# Side-chain swaps in a minibinder against a GINS subunit domain-containing protein

The target is the GINS subunit domain-containing protein from Picrophilus torridus.

Target sequence: MDREKYDEIIENLKAQILSERNSSRINKIDSNFYSEIRSIKMQLQEEQKKNMQDITLYMDITGLYDELKKLFHSFYELRFSKIAKFAVYDIQDDIYNLTPEEKTFYENLKREMNIYFKEIFDGEKPKEEEKVEEKIEVNEVNNIEGDSEIGSEAIDNEYIILRITENQPPIAQPERNYYLHKNDVVYLRKGLADILIKRNAAVKINI

Starting binder: SGLVLTIGVYLEEPESDPPGASLTLEVDDDVTEDDIRARFLAAMEDVPEEYRPVFMAMMEEALEIVREWRAQ

Predicted complex (target, then binder):
């Protein structure tokens, strides 16, 4: 584990926390900010595993990991609460300062806010979104009797291998939230898979 | 400077969120296809036998994605 790099990341993270706290604006941060933090986190976890039998060293490494996690969580709350506020109020200022990951969050939240506004105020039914979810559930029910009895064809009708071709907003389903990104390879229920294919957000992978 | 992709098996009743049966690959210029296959084969030990053919098909698609990314 590179201790000089760790110390640089910690000091930078502390500085960014202060900067975010002292401004209502979204400040520019390095495009590699998140990847560097994830890298040092992984190094700490590897060093932890390698030193499980040296209690003093193990506890020291745990302390470094806990400090990193605590500071990152503080930064994350400050930063993303601002981004969320800017998205909710449709504020365009400072958007060029967002990282690609943050910009995706901003755009997705704006879209969700508009959807719920139309539902609540205009009486538009997000049932096209719920109908998609209801369709998925209905389609899954309709495929159950065929899946267990017909072998490979029945299995294909219930679950499908997809390649995701476009980053997706979070997809809420009764069983879980799906976080699907471009180039993910996923094995999904036919109902959800069919919707993604219809939207040109995924392609079916044939065995 | 690298490719990141997730291979996820999302069955109806998982106990956790995000998906409990996933593998994330971080691919840069130094990662070989043999390294990727080794990651998949190691993960295979935790995959129920009934899903192993599916998992292998997903591995082959992931390798194709890596090849496409490198050809750019």
């Amino acid at each position: 584990m590179d201790r000089e790099k760790y110390d640089e990341i910690i000091e930078n993270l502390k500085a960014q926390i202060l900067s975010e706290r002292n401004s209502s604006r979204i400040n520019k941060i390095d495009s590699n900010f998140y990847s560097e933090i994830r890298s040092i986190k992984m190094q700490l976890q590897e060093e932890q595993k390698k030193n499980m039998q040296d209690i003093t060293l193990y506890m020291d490494i745990t302390g470094l990991y806990d400090e990193l996690k605590k500071l990152f969580h503080s930064f994350y709350e400050l930063r993303f609460s601002k981004i969320a506020k800017f998205a909710v109020y449709d504020i365009q200022d400072d958007i060029y300062n967002l990282t690609p990951e943050e910009k995706t969050f901003y755009e997705n939240l704006k879209r969700e806010m508009n959807i719920y506004f139309k539902e609540i105020f205009d009486g538009e039914k997000p049932k096209e979104e719920e109908k998609v979810e209801e369709k998925i559930e209905v389609n899954e029910v309709n495929n159950i009797e065929g899946d267990s009895e017909i072998g490979s064809e029945a299995i294909d009708n219930e679950y499908i291998i997809l390649r995701i071709t476009e980053n997706q907003p979070p997809i809420a389903q009764p069983e879980r939230n799906y976080y699907l990104h471009k180039n993910d390879v996923v094995y999904l229920r036919k109902g959800l898979a069919d919707i993604l294919i219809k939207r040109n957000a995924a392609v079916k992978i044939n065995i | 400077s690298g490719l990141v992709l997730t291979i996820g098996v999302y069955l109806e009743e998982p106990e956790s969120d995000p998906p409990g049966a996933s593998l994330t690959l971080e691919v840069d210029d130094d990662v070989t296809e043999d390294d990727i296959r080794a990651r998949f084969l190691a993960a295979m030990e935790d995959v129920p036998e009934e899903y192993r053919p599916v998992f292998m098909a997903m591995m082959e698609e992931a390798l194709e994605i890596v090849r496409e990314w490198r050809a750019q």

All structures and changes in binding described here are computed predictions, not measurements.

## Y10E and Y51F

Following Y10E and Y51F, this binder is predicted to bind the target more weakly. In the binder's first strand, Y10 lies against target R176, Y178, V186 and L188 and pairs its backbone with Y187; glutamate only grazes R176. In the second helix, F51 loses the tyrosine's contact with target Y187. Either loss could matter, and the starting design remains the parent sequence.

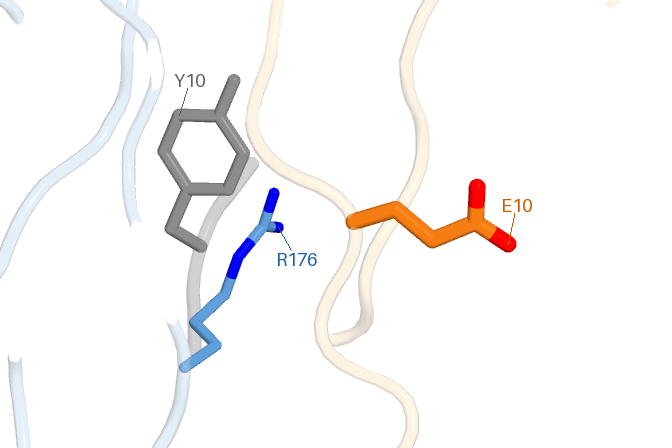
Y10E near target R176, with the old side chain gray, the new one orange and target residues blue. Throughout, dashed lines are the polar contacts of just the one model drawn; the discussion ignores those that don't recur across predictions.

## V9I

With V9I, the binder is expected to bind far more readily. This first-strand position rests on target Y187 before and after, but the pose shifts. Binder P14 reaches target E175 and binder D17 forms a salt bridge with target R176, while binder L11 leaves Y187 and E12 loses its bridge to target R189. The slightly larger side chain may help by repositioning the loop after the strand. V9I joins the parent sequence.

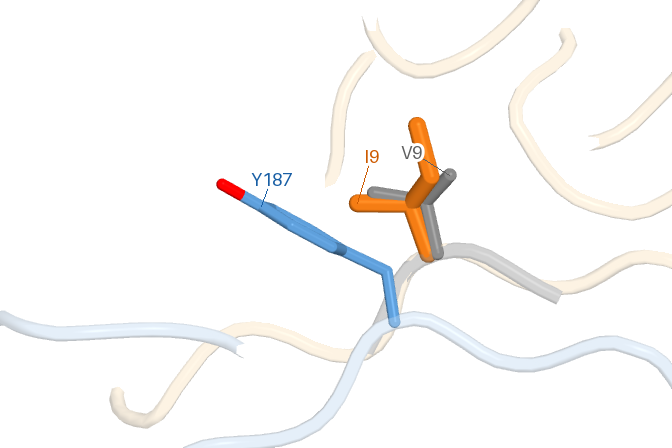
V9I beside target Y187.

## P53E

The P53E candidate underperforms the parent sequence in the prediction. Neither residue at this second-helix position holds a steady target contact, so local interactions do not explain the result. The cost may be indirect: the pose moves, and binder P14 and D17 lose their hold on the target's E175 and R176 patch.

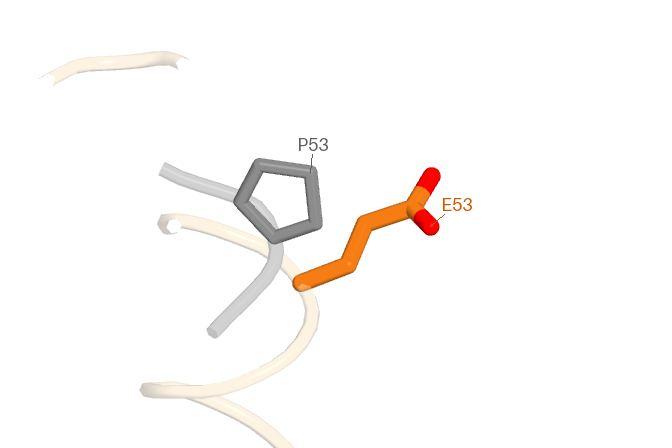
P53E, with no target residue near enough to show.

## E61W

Following E61W, predicted binding is much weaker. In the second helix, E61 forms a salt bridge with target R163 and lies against V185 and I205. Tryptophan keeps I205 and hydrogen-bonds to the backbone of target N206, but this apparently cannot replace the charge pair. Binder D17 also loses its bridge to target R176.

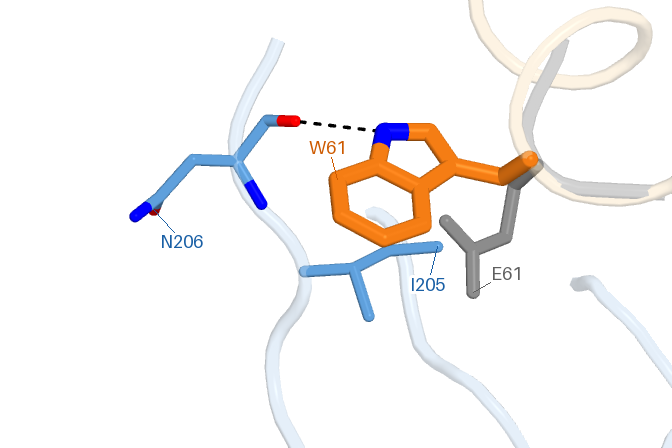
E61W with target I205 and N206.

## Y10E and D17P

With Y10E and D17P, the binder is expected to bind far less readily. E10 keeps the backbone pairing with target Y187 but none of the ring's packing, and proline in the loop removes the salt bridge to target R176. Both are plausible costs, and this candidate cannot separate them.

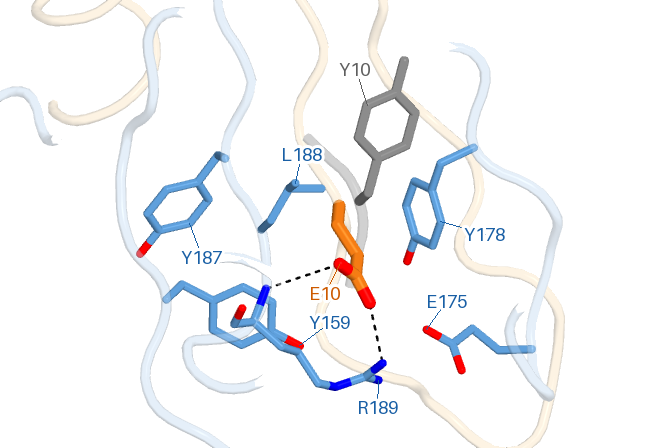
Y10E among target Y159, E175, Y178, Y187, L188 and R189.

## G8S and E12P

Carrying G8S and E12P, the modelled binder falls short of the parent sequence. S8 preserves the first strand's backbone bonds to target V185 and Y187. P12 touches target Y159 but loses the backbone bond to it and the contact with R189. Proline lacks an amide hydrogen and fits strands poorly, making it the likelier cause, though neither swap is tested alone.

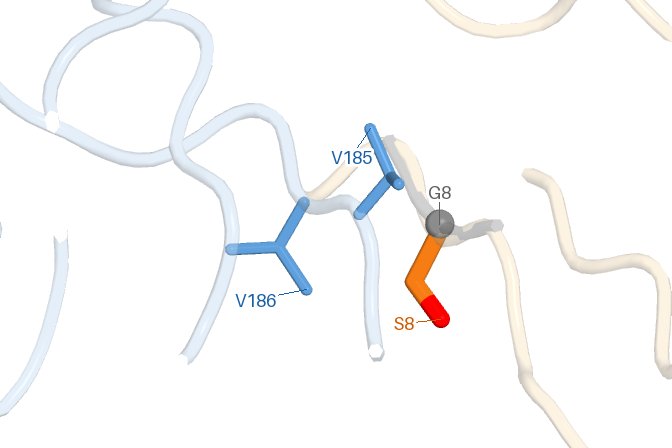
G8S beside target V185 and V186.

## V54A and E68N

Following V54A and E68N, both in the second helix, computed binding is much weaker. Alanine still touches target Y187 but no longer reaches I161, and neutral asparagine gives up the salt bridge to target R163. The helix probably suffers from loosening at two separate points.

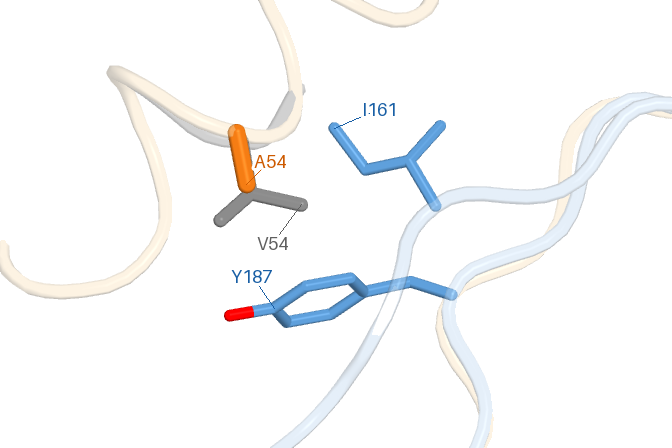
V54A with target I161 and Y187.

## D17N

With D17N, the binder is predicted to bind less readily. Asparagine is about the size of aspartate but uncharged, and the loop's salt bridge with target R176 fades to a glancing contact. Binder P14 leaves R176 too. This suggests that the charge helps hold the loop in this pose.

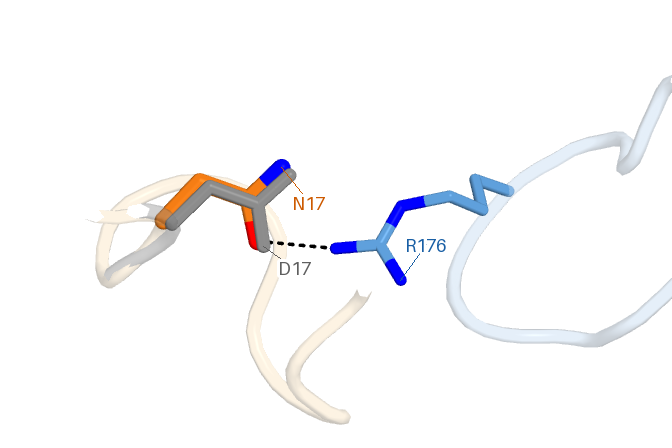
D17N near target R176.

## E68W

The E68W candidate falls far below the parent sequence in predicted binding. The salt bridge to target R163 disappears, and tryptophan finds no lasting contact in exchange. Binder E12 regains its bridge to target R189 but also approaches the like-charged E175. As with E68N, the result fits a preference for an acid at position 68.

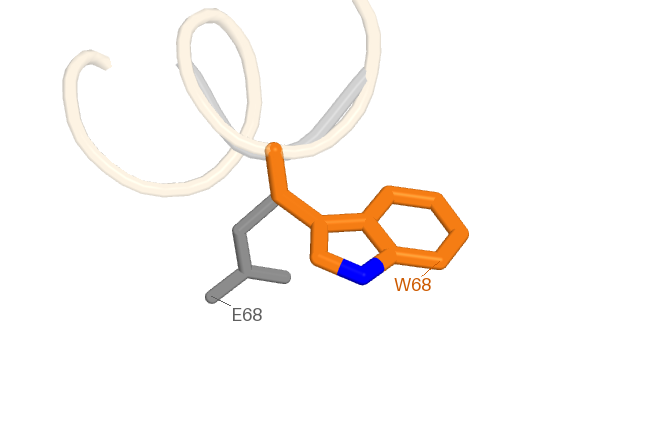
E68W, with no target residue close enough to draw.

## Y10L and P53E

Following Y10L and P53E, this binder is predicted to bind more strongly. Leucine keeps hydrophobic contact with target Y178 and V186, and E53 now rests against target I207, where proline had no steady partner.

The first strand also slides by two residues along the target, changing its register. Binder G8 takes over T6's backbone bonds to target D184 and V185, L10 pairs with target V185 and Y187, and E12 occupies roughly Y10's former site. P53E alone was unfavorable, so the gain may come from Y10L or from the combination. Both swaps join V9I in the parent sequence.

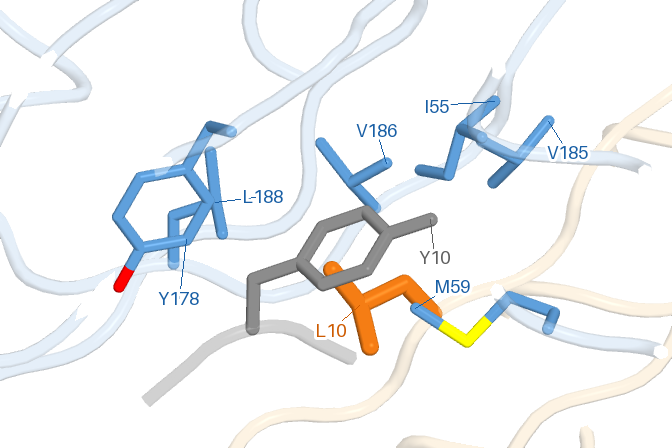
Y10L with target I55, M59, Y178, V185, V186 and L188.

## P14E

With P14E, the binder is expected to bind far less readily. In the new parent sequence, this loop proline sits against target Y159; glutamate merely brushes target E175 and R176. The strand's contacts return toward the earlier register, suggesting that proline's rigidity or packing supports the new one.

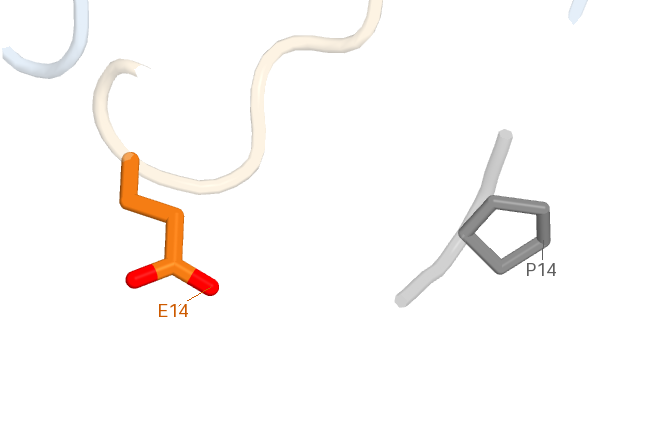
P14E, with no target residue within drawing range.

## P14G and S16R

The candidate with P14G and S16R performs far worse than the parent sequence in the prediction. Flexible glycine loses the contact with target Y159, and R16 finds no stable partner where serine lightly touched target R176. The strand again slips back. A looser loop and repulsion between arginines are both possible causes.

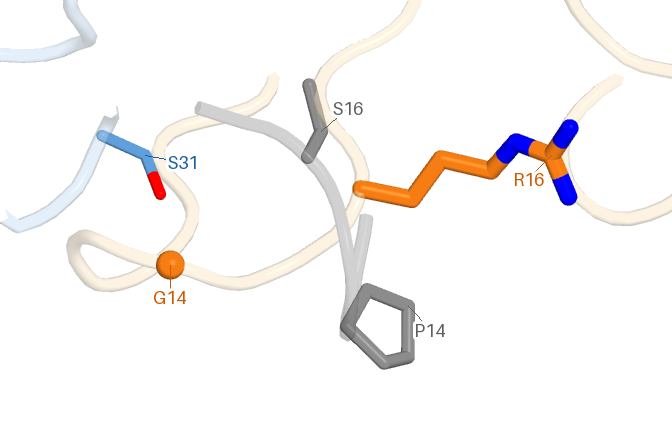
P14G and S16R with target S31.

## I65D

Following I65D, predicted binding is much weaker. In the second helix, I65 nestles against target R163 and N183. The aspartate variant cannot be placed reliably, so its contacts are unknown. Losing nonpolar bulk may be the problem: a nearby arginine does not guarantee that an acid will fit.

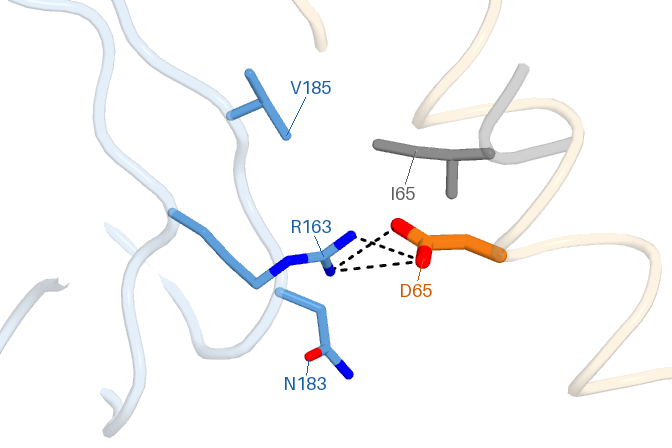
I65D with target R163, N183 and V185.

## T24L and E61M

With T24L and E61M, the modelled binder binds less readily. Position 24, in the second strand, has no steady target contact either way. Methionine retains E61's packing against target V185 and I205 but cannot form the salt bridge to R163, and the first strand slips back. The missing charge is a likely cause, although T24L may contribute.

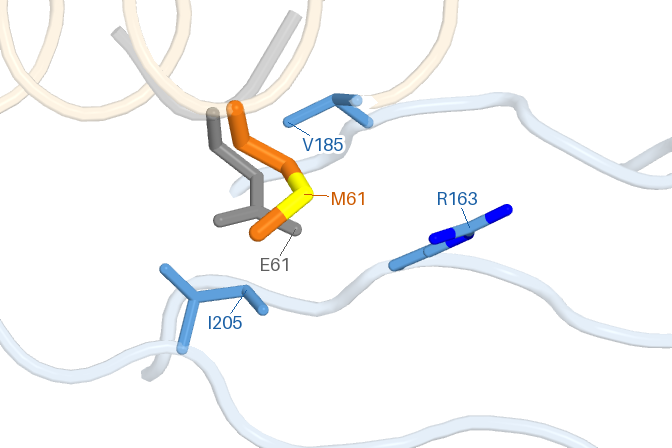
E61M with target R163, V185 and I205.

## P19E

The P19E candidate is predicted to underperform the parent sequence. This loop proline leans on target R176. Glutamate could in principle pair with that arginine, yet it makes no lasting contact, and the earlier strand contacts return. Loop shape seems to matter more here than added charge.

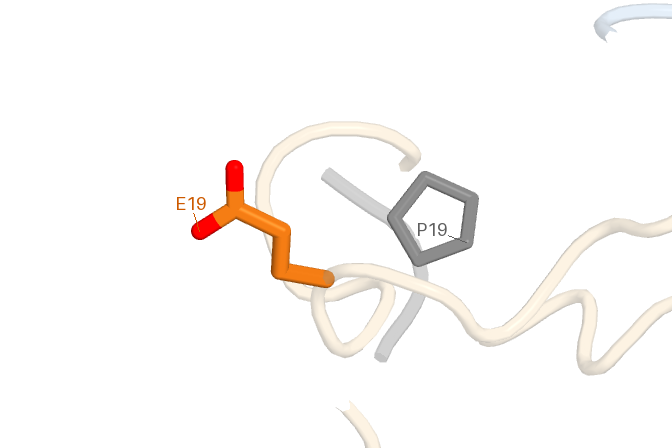
P19E, with no target residue near enough to appear.

## E12R

Following E12R, computed binding is weaker. E12 lies against target Y159, Y178 and L188, hydrogen-bonds to Y178 and bridges to R176, despite the nearby acid E175. Arginine keeps Y159 and the backbone bond to target Y187, but loses both polar side-chain interactions. A new bridge from binder E13 to target R189 apparently does not compensate.

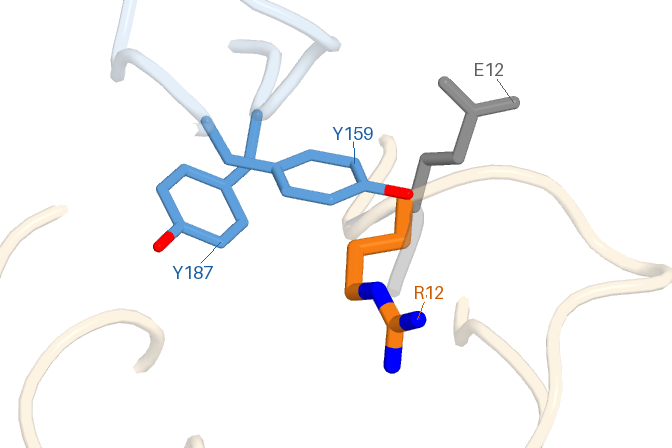
E12R beside target Y159 and Y187.

## I7Q and T24N

With I7Q and T24N, the binder is expected to bind less readily. In the first strand, I7 only skims target N183, D184 and V185, whereas glutamine settles against V185. Position 24 still has no steady partner. The binder adopts a different pose, and these local contacts do not explain the decline.

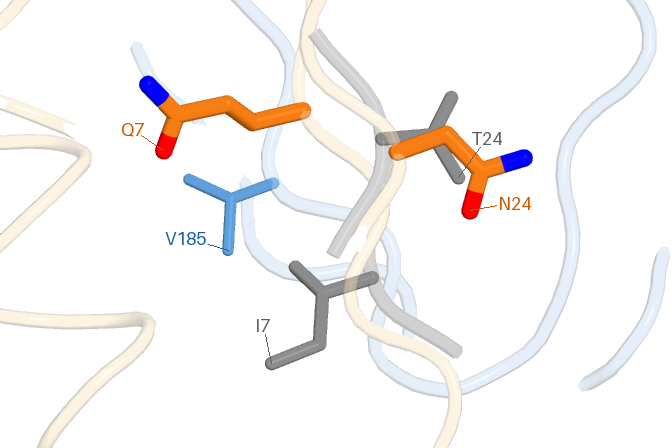
T24N and I7Q with target V185.

## E61H

The E61H candidate trails the parent sequence by a wide predicted margin. Histidine keeps target I205 but loses V185 and the salt bridge to R163, and the binder takes a different pose. Tryptophan, methionine and histidine all lack glutamate's negative charge, which points to that bridge as important.

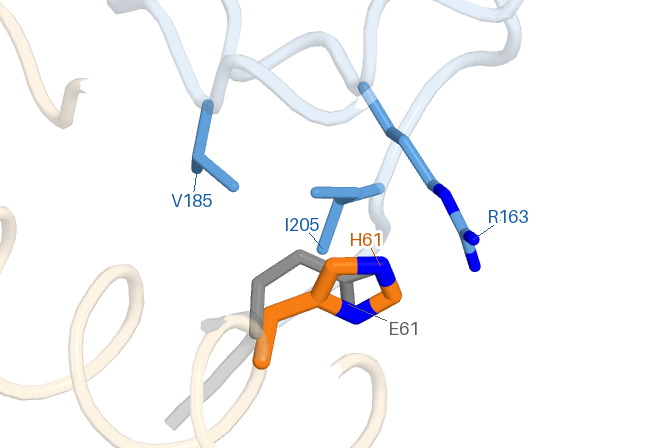
E61H with target R163, V185 and I205.

## The final design

The best design carries V9I, Y10L and P53E. It is predicted to bind far better than the starting binder, and its interface is modelled with confidence.

Final sequence: SGLVLTIGILLEEPESDPPGASLTLEVDDDVTEDDIRARFLAAMEDVPEEYREVFMAMMEEALEIVREWRAQ

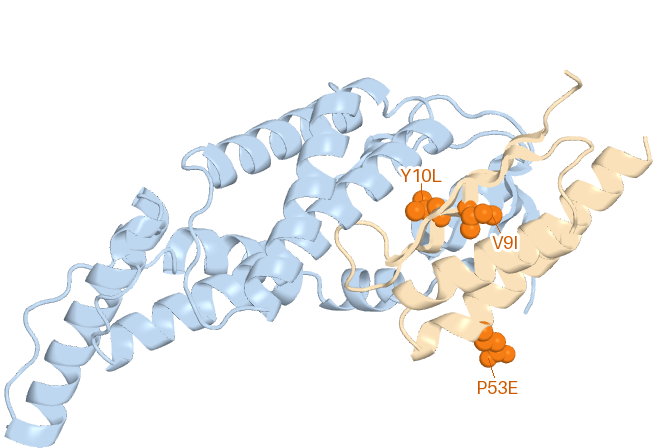
The final complex, with the target pale blue, the binder pale orange and side chains that differ from the start as orange spheres.

## What this target wants from a binder

The predictions favor a binder strand that hydrogen-bonds along target D184 to Y187, with hydrophobic I9, L10 and L11 covering target Y178 and V185 to Y187. In the final register, they favor glutamate at binder position 12 to meet target R176 and Y178, and loop prolines at 14 and 19 to rest on target Y159 and R176.

On the binder's second helix, they favor keeping Y51, V54 and M58 over the hydrophobic surface around target I161 and Y187, with E53, helpful only as part of the pair with L10, beside target I207. Target R163 appears best served by binder glutamates at 61 and 68, with nonpolar I65 between them.

The predictions argue against removing those acids, putting aspartate at 65, reversing the charge at 12 or replacing the prolines at 14 and 19. Glutamate at 10, proline at 12 and alanine at 54 also look unfavorable, though each was tried only alongside another swap.